Reshaping a helical minibinder against a DUF1415 protein

We started from an 89-residue minibinder that laid two helices against a largely helical face of its target, a DUF1415 domain-containing protein from a Gammaproteobacteria bacterium. Every structure and every effect on binding you will meet here came from computation, and none from the bench.

Target sequence, possibly one domain of the protein: MSQAPPTAIELTRAWIEQFVIGLGLCPFAAAPFNRGRVHVEACESDRADDVYRAFLDLVYRLLTSEPDSMETALLVVPNTLQRFDDYLDTLESLQQALAEAGAEGMVQIASFHPHYCFDGEPADDPANYSNRSPYPMFHLLREDGLAAALESWDDPDQIPQRNIAYLRQLGIDRIRDLLTRIGVNVG

Starting binder: MEEEKKEKKEEMKEFLFEQIDEIFDILYSSGADEEYIKEFSKDLFIIIVLVVLLGEKKKAIEKLKENIDDVPDDVKEVFERLIEFLEKN

Computed backbone of the complex, before any changes:
Amino acid sequence: MSQAPPTAIELTRAWIEQFVIGLGLCPFAAAPFNRGRVHVEACESDRADDVYRAFLDLVYRLLTSEPDSMETALLVVPNTLQRFDDYLDTLESLQQALAEAGAEGMVQIASFHPHYCFDGEPADDPANYSNRSPYPMFHLLREDGLAAALESWDDPDQIPQRNIAYLRQLGIDRIRDLLTRIGVNVG
Amino acid sequence: MEEEKKEKKEEMKEFLFEQIDEIFDILYSSGADEEYIKEFSKDLFIIIVLVVLLGEKKKAIEKLKENIDDVPDDVKEVFERLIEFLEKN
């Protein structure tokens, strides 16, 4: 008997809980996630205009919501941007539009993609998995919330190095086993 | 007062998105290619950020007027409606 597959939102939330938080890859994520303050929504369209609209609507809702109800938000785009280059072009376009309009200092975008590859790193480096989400997605962070989180952390600049070392120590086989158990396609 | 301002911003946002939907319906039905849609989406995104996030209606009107002669006639009618709305509200 097969169950219906999880929705994009369900799989993304499982990945956040069991992989990102479970492996300690984002030390800022556990408290807001456990308190229901991480908003996850999907844009199911494959049209670029719908992605831009969904992104802006979510930015607006993030910035006008109380942090107690929505501290951070993720926009998941499961049906488009499957090529990493197309995702990067869209990311750059969104950042440029915010900057050109004068809104650059209001929100930060953290990038996640199934084929994420850090600049200058081989595609098979286990370190890439800190940013290899189940779907293309844009993580929206309030600028004031990010500044506050960084001030409370002793050495925030070391988080990427720590993640790199940890993921390389785990190795590809263990990482793929964890993701498969969650339901993430490791293809 | 704060709730009234938030309600007005949400009404403004919804009106703008309705007009944007009409623009893209026109563009898709006229056969605009994906690359044109992406660039147009970016330009309209800037206008919406100016109005909805920043409250810079005059700058948004200026940007609409700068581009109004470069858009298809059916889209031009929507631009005119947007400009009128922003000038009045």

The binder's first helix ran past the target's Y60, L56 and D49, with salt bridges from binder K13 to target D57 and from binder D21 to target R53. Its second helix set F45 among the target's Y52, F55, L56, L94 and A97, and ended near the target loop holding G102 and A103. From the third helix, K63 paired with target E100. Substitutions always refer to the binder, and each design was made from, and compared with, the best so far, which we'll call the parent.

1. With F45L, the model suggested, the binder might well bind less avidly. The phenylalanine had reached the target's Y52, F55, L56, L94 and A97, whereas leucine fell short of F55 and L94. Presumably this hydrophobic pocket needed the larger ring to fill it.

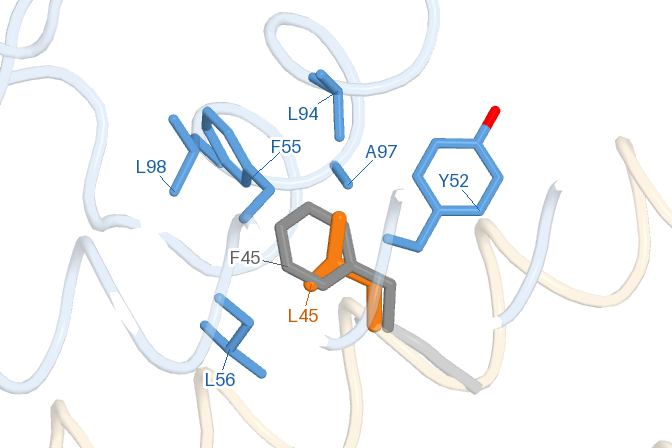
F45L beside target Y52, F55, L56, L94, A97 and L98, with the old side chain in gray, the new one in orange and target residues in blue. Dashes in these pictures mark polar contacts in a single prediction; the description keeps to bonds found in a majority of the models.

2. The predicted effect of I37H on binding was a reduction. Isoleucine had only grazed target D49, and histidine found no lasting partner, while the bridge from binder K63 to target E100 disappeared. So faint an original contact explains little, though the isoleucine may have supported the binder's own packing.

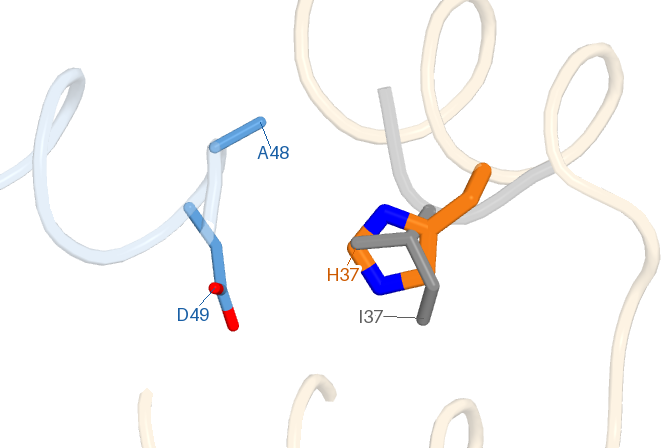
I37H with target A48 and D49.

3. All told, the F24H variant was computed to bind more weakly. Histidine lay against target D49 as phenylalanine had, and added a hydrogen bond to it, but binder Y28 lost its own bond to that aspartate. The new donor seems to have displaced an existing one.

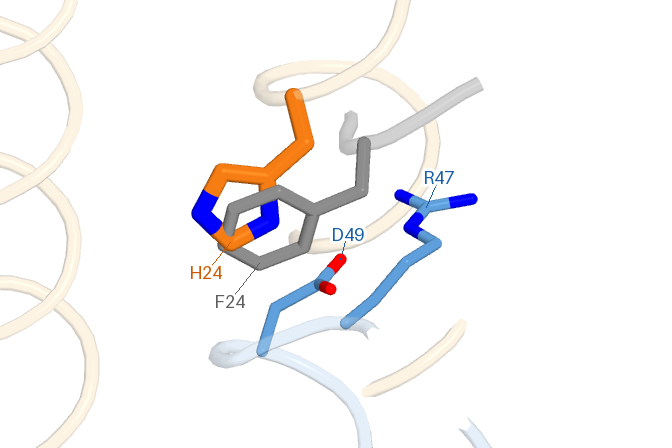
F24H with target R47 and D49.

4. K38F/L53I/L54M was, by prediction, likely detrimental to binding. Where lysine had skimmed the target's A48 and Y52, F38 settled against Y52 and D89. I53 kept target V59 but exchanged L56 and Y60 for M106, and M54 exchanged target A101 for M106. Binder F45 also lost target F55. With three substitutions at once, we couldn't apportion the cost.

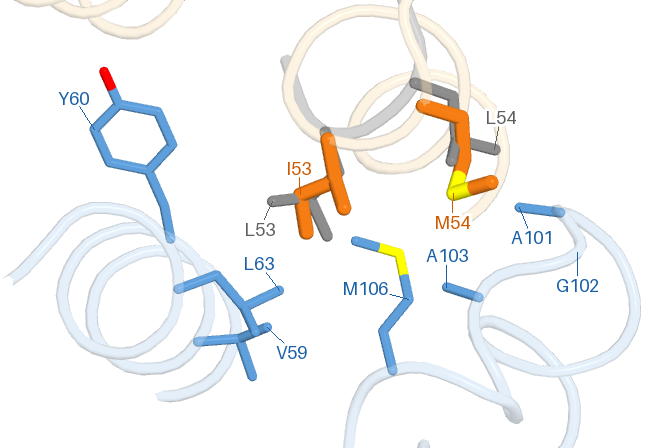
L53I and L54M among target V59, Y60, L63, A101, G102, A103 and M106.

5. With E10K, the binder was expected to bind much as before. Glutamate and lysine each merely brushed target Y60, so reversing the charge apparently disturbed nothing important.

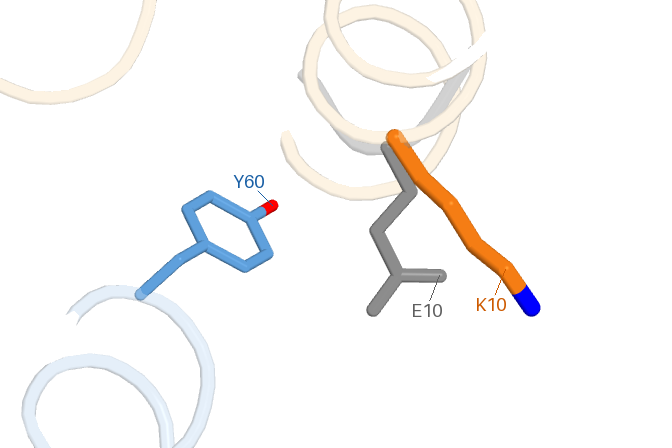
E10K with target Y60.

6. The modelled effect of E10N was neutral. Asparagine stayed at the fringe of target Y60, as glutamate had, and a new contact between binder I46 and target A101 brought no evident benefit. Negative, positive and neutral side chains had all served about equally here.

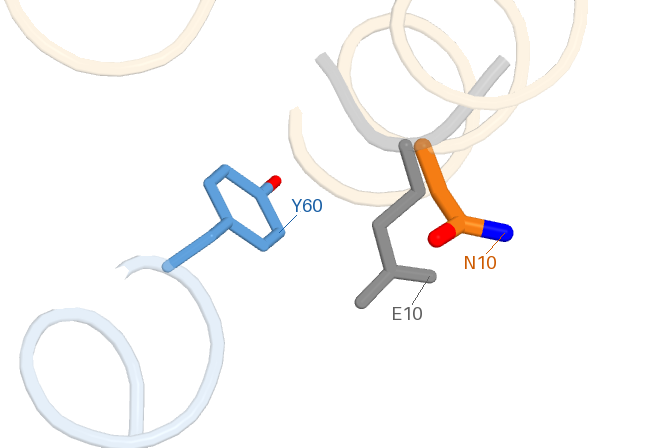
E10N with target Y60.

7. Taken together, F17L/F24L/L53Y gave a variant predicted to bind far more weakly. In the parent, F17 had rested on target R53 and L56, F24 on target D49, and L53 on target L56, V59 and Y60. The variant could not be placed reliably, so we had no new contacts to read. Shrinking two rings may have left gaps, or tyrosine may have crowded its site.

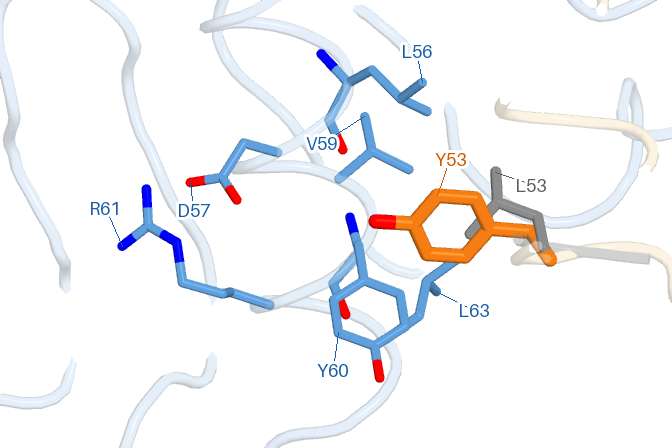
L53Y, laid onto the parent's pose, with target L56, D57, V59, Y60, R61 and L63.

8. I37S looked likely, in the model, to be severely detrimental. Serine lost isoleucine's light touch on target D49, and binder Y28 lost both its packing on target R47 and its hydrogen bond to D49. Since histidine had also fared poorly, we can infer that a hydrophobic side chain here helped hold this end of the binder in shape.

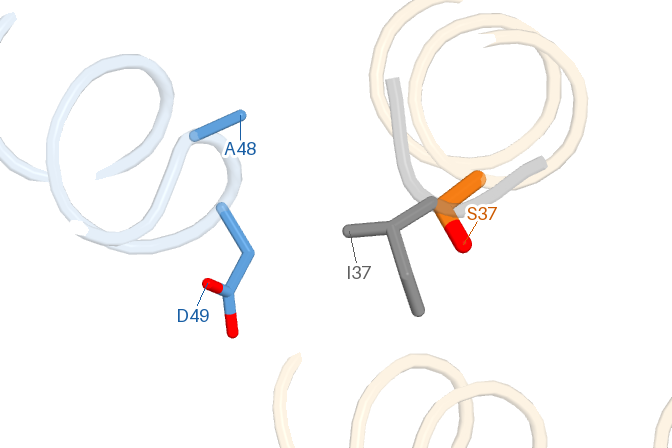
I37S with target A48 and D49.

9. With K38F alone, the binder was predicted to bind much less avidly. The ring lay on the target's Y52 and S93, more contact than lysine had made at A48 and Y52. Binder Y28 and I46 gained contacts too, but binder L53 came away from target L56 and V59. Perhaps bulk at this edge shifted the helix, which would also fit the lost L56 contact in design 4.

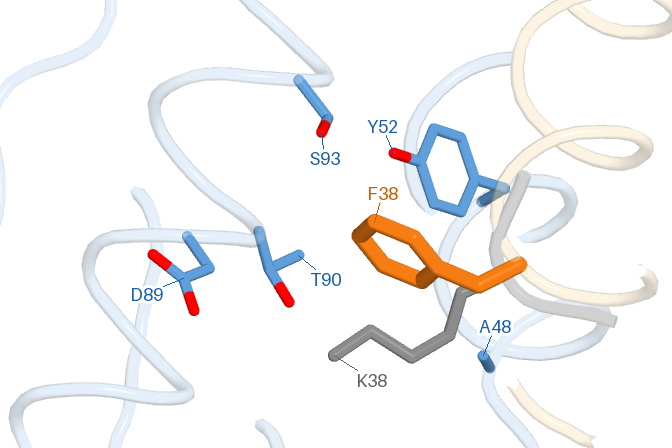
K38F with target A48, Y52, D89, T90 and S93.

10. The computed effect of K13R/F24L/V49E was a large reduction, and no trustworthy arrangement of the complex emerged. In the parent, K13 had paired with target D57 and leaned on Y60, F24 had covered target D49, and V49 had sat against target L98 and A101. Burying a carboxylate in that nonpolar spot is a plausible culprit, but F24L was also part of design 7, and neither was tested alone.

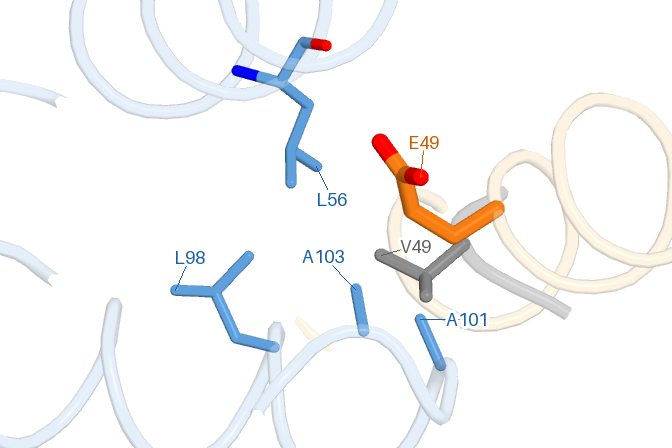
V49E with target L56, L98, A101 and A103.

11. On balance, the I46N variant was predicted to bind far more weakly. Isoleucine had packed on target A97 and E100, while asparagine hydrogen-bonded to E100 and the backbone of A101. Binder K63 lost its bridge to target E100, binder L53 left target L56, and binder L54 left target A103. The new hydrogen bonds apparently could not repay the lost nonpolar packing.

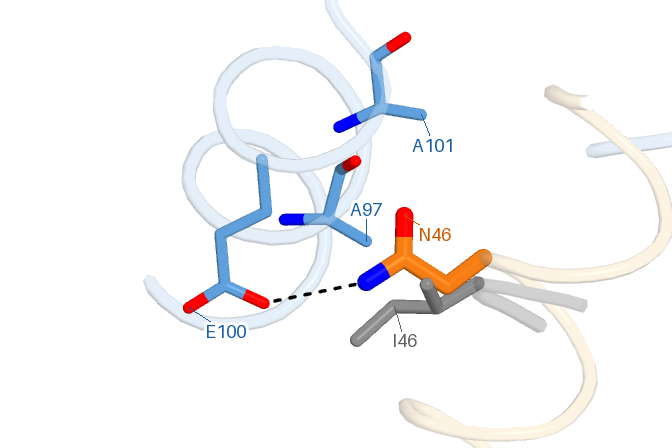
I46N with target A97, E100 and A101.

12. L54R was judged likely to benefit binding in the model, and it became the parent. Leucine had simply rested on target A101, G102 and A103. Arginine still lay along G102 and A103, and it hydrogen-bonded to the backbone of A101 and G102. Where a helix ends, as the target's did here, backbone carbonyls are left free, and arginine is well suited to capping them. That probably outweighed the contact binder L53 lost with target V59.

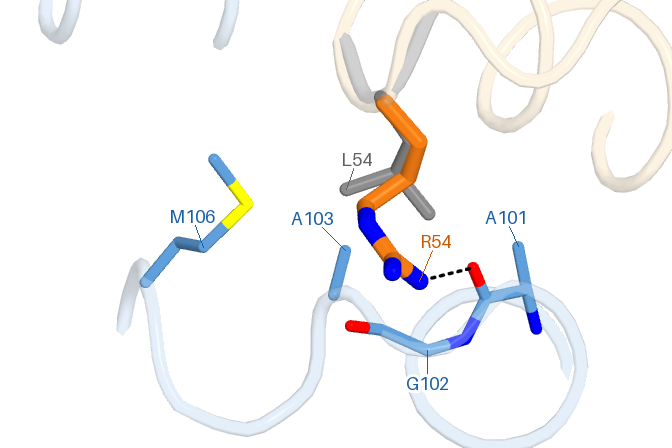
L54R with target A101, G102, A103 and M106.

13. With I48A, the prediction ran, the binder might well bind more avidly, so we carried it forward alongside L54R. Isoleucine had pressed on target L56, which alanine hardly reached. Around it, binder V49 gained target L98, binder V52 gained target L56, and binder K42 moved from target Y52 to S93. Removing bulk may have let the helix seat better.

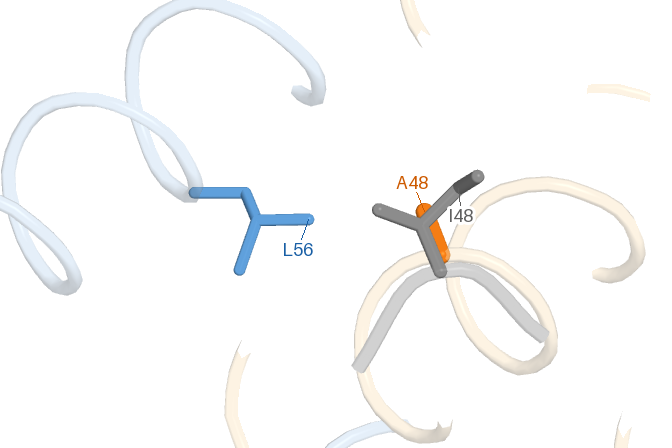
I48A with target L56.

14. The effect of L53M on predicted binding was a steep reduction. In this parent, leucine touched the target's L56, V59, Y60 and M106, and methionine kept only L56 and V59. Binder V49 and V52 both lost target L56 as well. Leucine's particular branching seemed to fit this site, consistent with the poorer designs carrying isoleucine or tyrosine, although those had other substitutions too.

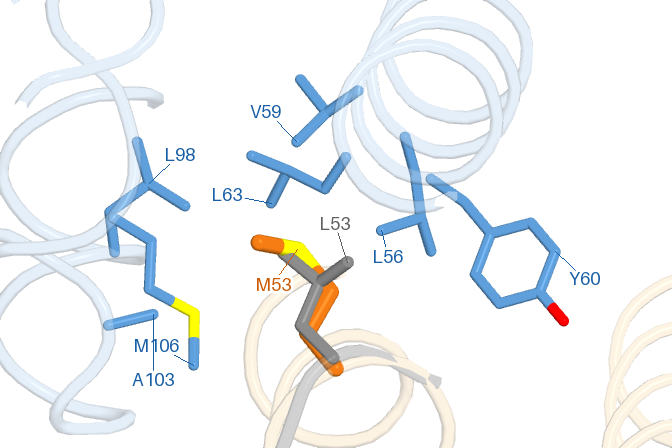
L53M with target L56, V59, Y60, L63, L98, A103 and M106.

15. Overall, the S41A variant was computed to bind about as well as the parent, which stayed in place. Alanine kept serine's contact with target Y52 and also touched D49. The hydroxyl appeared to be dispensable.

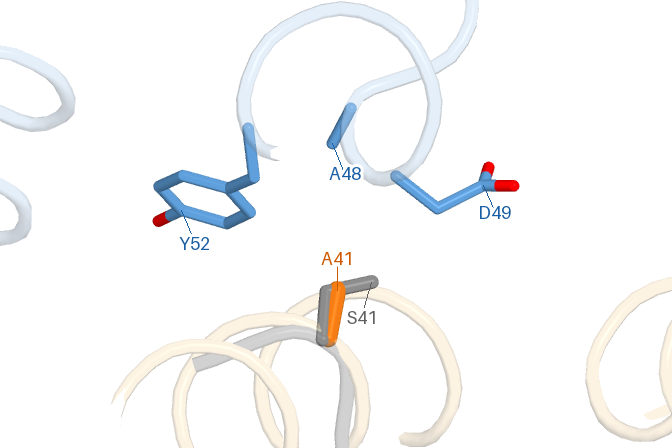
S41A with target A48, D49 and Y52.

16. S41F was predicted to be highly detrimental to binding. Phenylalanine met target D49 and Y52, just as alanine had, yet binder V49 lost target L56 and binder K63 lost its bridge to E100. We can infer that this position had room for a small side chain, and that a ring wedged the surfaces out of alignment.

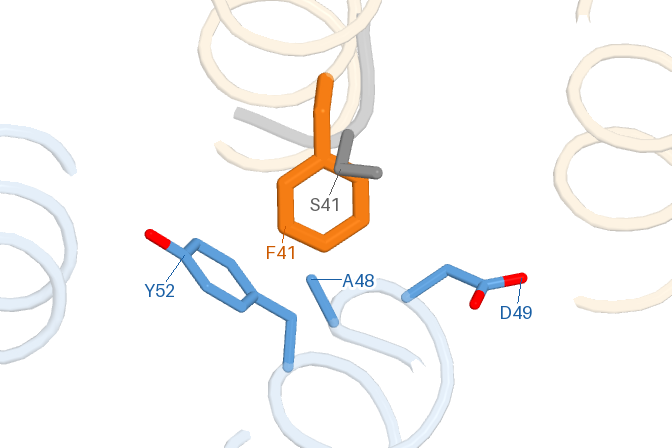
S41F with target A48, D49 and Y52.

17. With E10D/V52L/N89Q, the binder was expected to bind more avidly, and all three substitutions passed into the parent. Where glutamate had only skirted target Y60, D10 packed against it and hydrogen-bonded through both side chain and backbone. L52 kept target Y60 but gave up L56, and position 89 stayed clear of the target. Binder D21 packed on target R53 and drew away from the like charge of D50, though binder K13 came near the like charge of target R61. The bonds to Y60 are a tempting explanation, but no design isolated them.

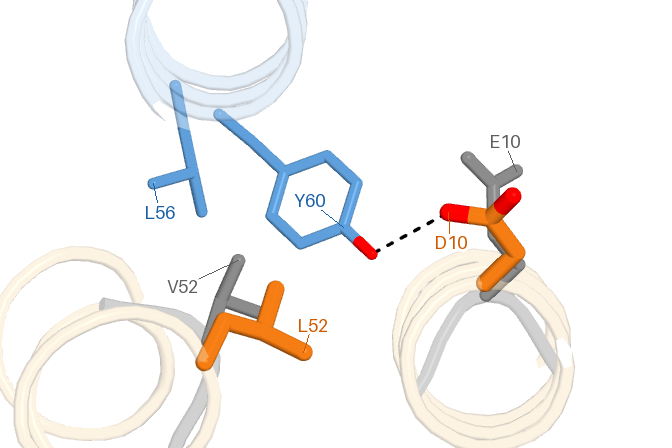
E10D and V52L with target L56 and Y60.

18. The modelled effect of F45P was a large drop in binding. Proline touched the target's Y52, R53 and L56 but abandoned F55, L94, A97 and L98. Binder S41 gained contacts with target A48 and D49, while binder K9 lost its packing on target Y60 and D10 its hydrogen bonds there. Proline probably both emptied the pocket and distorted the helix, a harsher version of the shortfall seen with leucine.

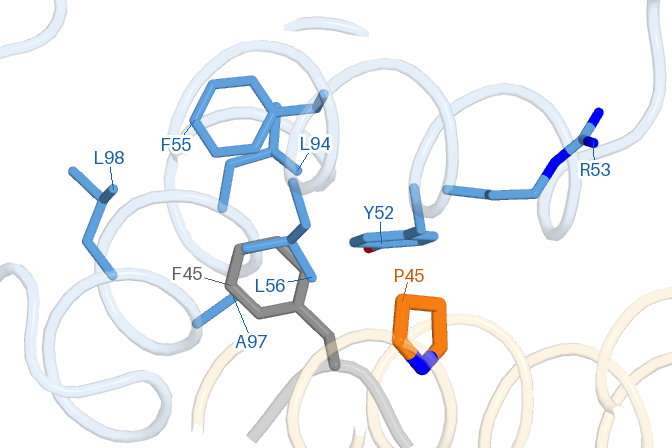
F45P with target Y52, R53, F55, L56, L94, A97 and L98.

The best design overall was therefore design 17, carrying E10D/I48A/V52L/L54R/N89Q. It was predicted to bind far better than the starting binder, and its interface was modelled with confidence.

Final binder: MEEEKKEKKDEMKEFLFEQIDEIFDILYSSGADEEYIKEFSKDLFIIAVLVLLRGEKKKAIEKLKENIDDVPDDVKEVFERLIEFLEKQ

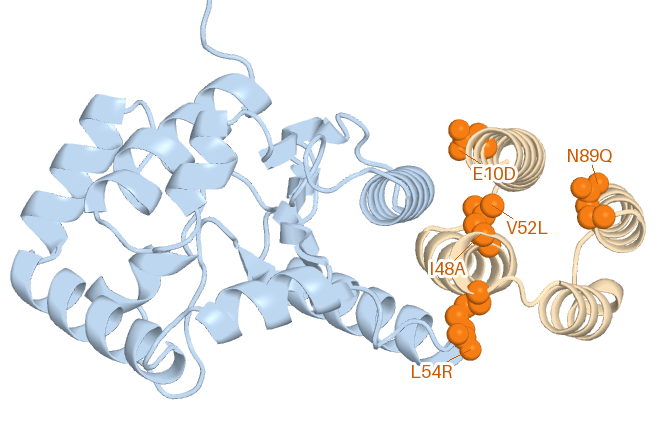
The whole final complex, with the target in pale blue, the binder in pale orange and the side chains that differ from the start as orange spheres.

So what did this target want from a binder? The predictions favored a well-fitted hydrophobic core on the second helix: phenylalanine at 45 for the pocket lined by target Y52, F55, L56, L94, A97 and L98, a nonpolar isoleucine at 46 against target A97 and A101, and leucine at 53 near target Y60 and M106. They favored small side chains at 41 and 48, and isoleucine at 37 despite its slight contact.

Around that core, they favored polar groups with suitable partners, notably arginine at 54 for the backbone at the end of the target helix. Aspartate at 10 and leucine at 52, both against target Y60, were supported only as part of a combination. The best design also kept binder K13, D21 and K63 paired with target D57, R53 and E100, and binder F17, F24 and Y28 lying along the target from L56 to R47.

The predictions argued against shrinking position 45 or putting proline there, against rings at 38 and 41, against methionine at 53, and, less certainly, against a charge at 49. They also argued against trading a nonpolar side chain for a hydrogen bond where a neighbor already held the partner, as at 24 and 46.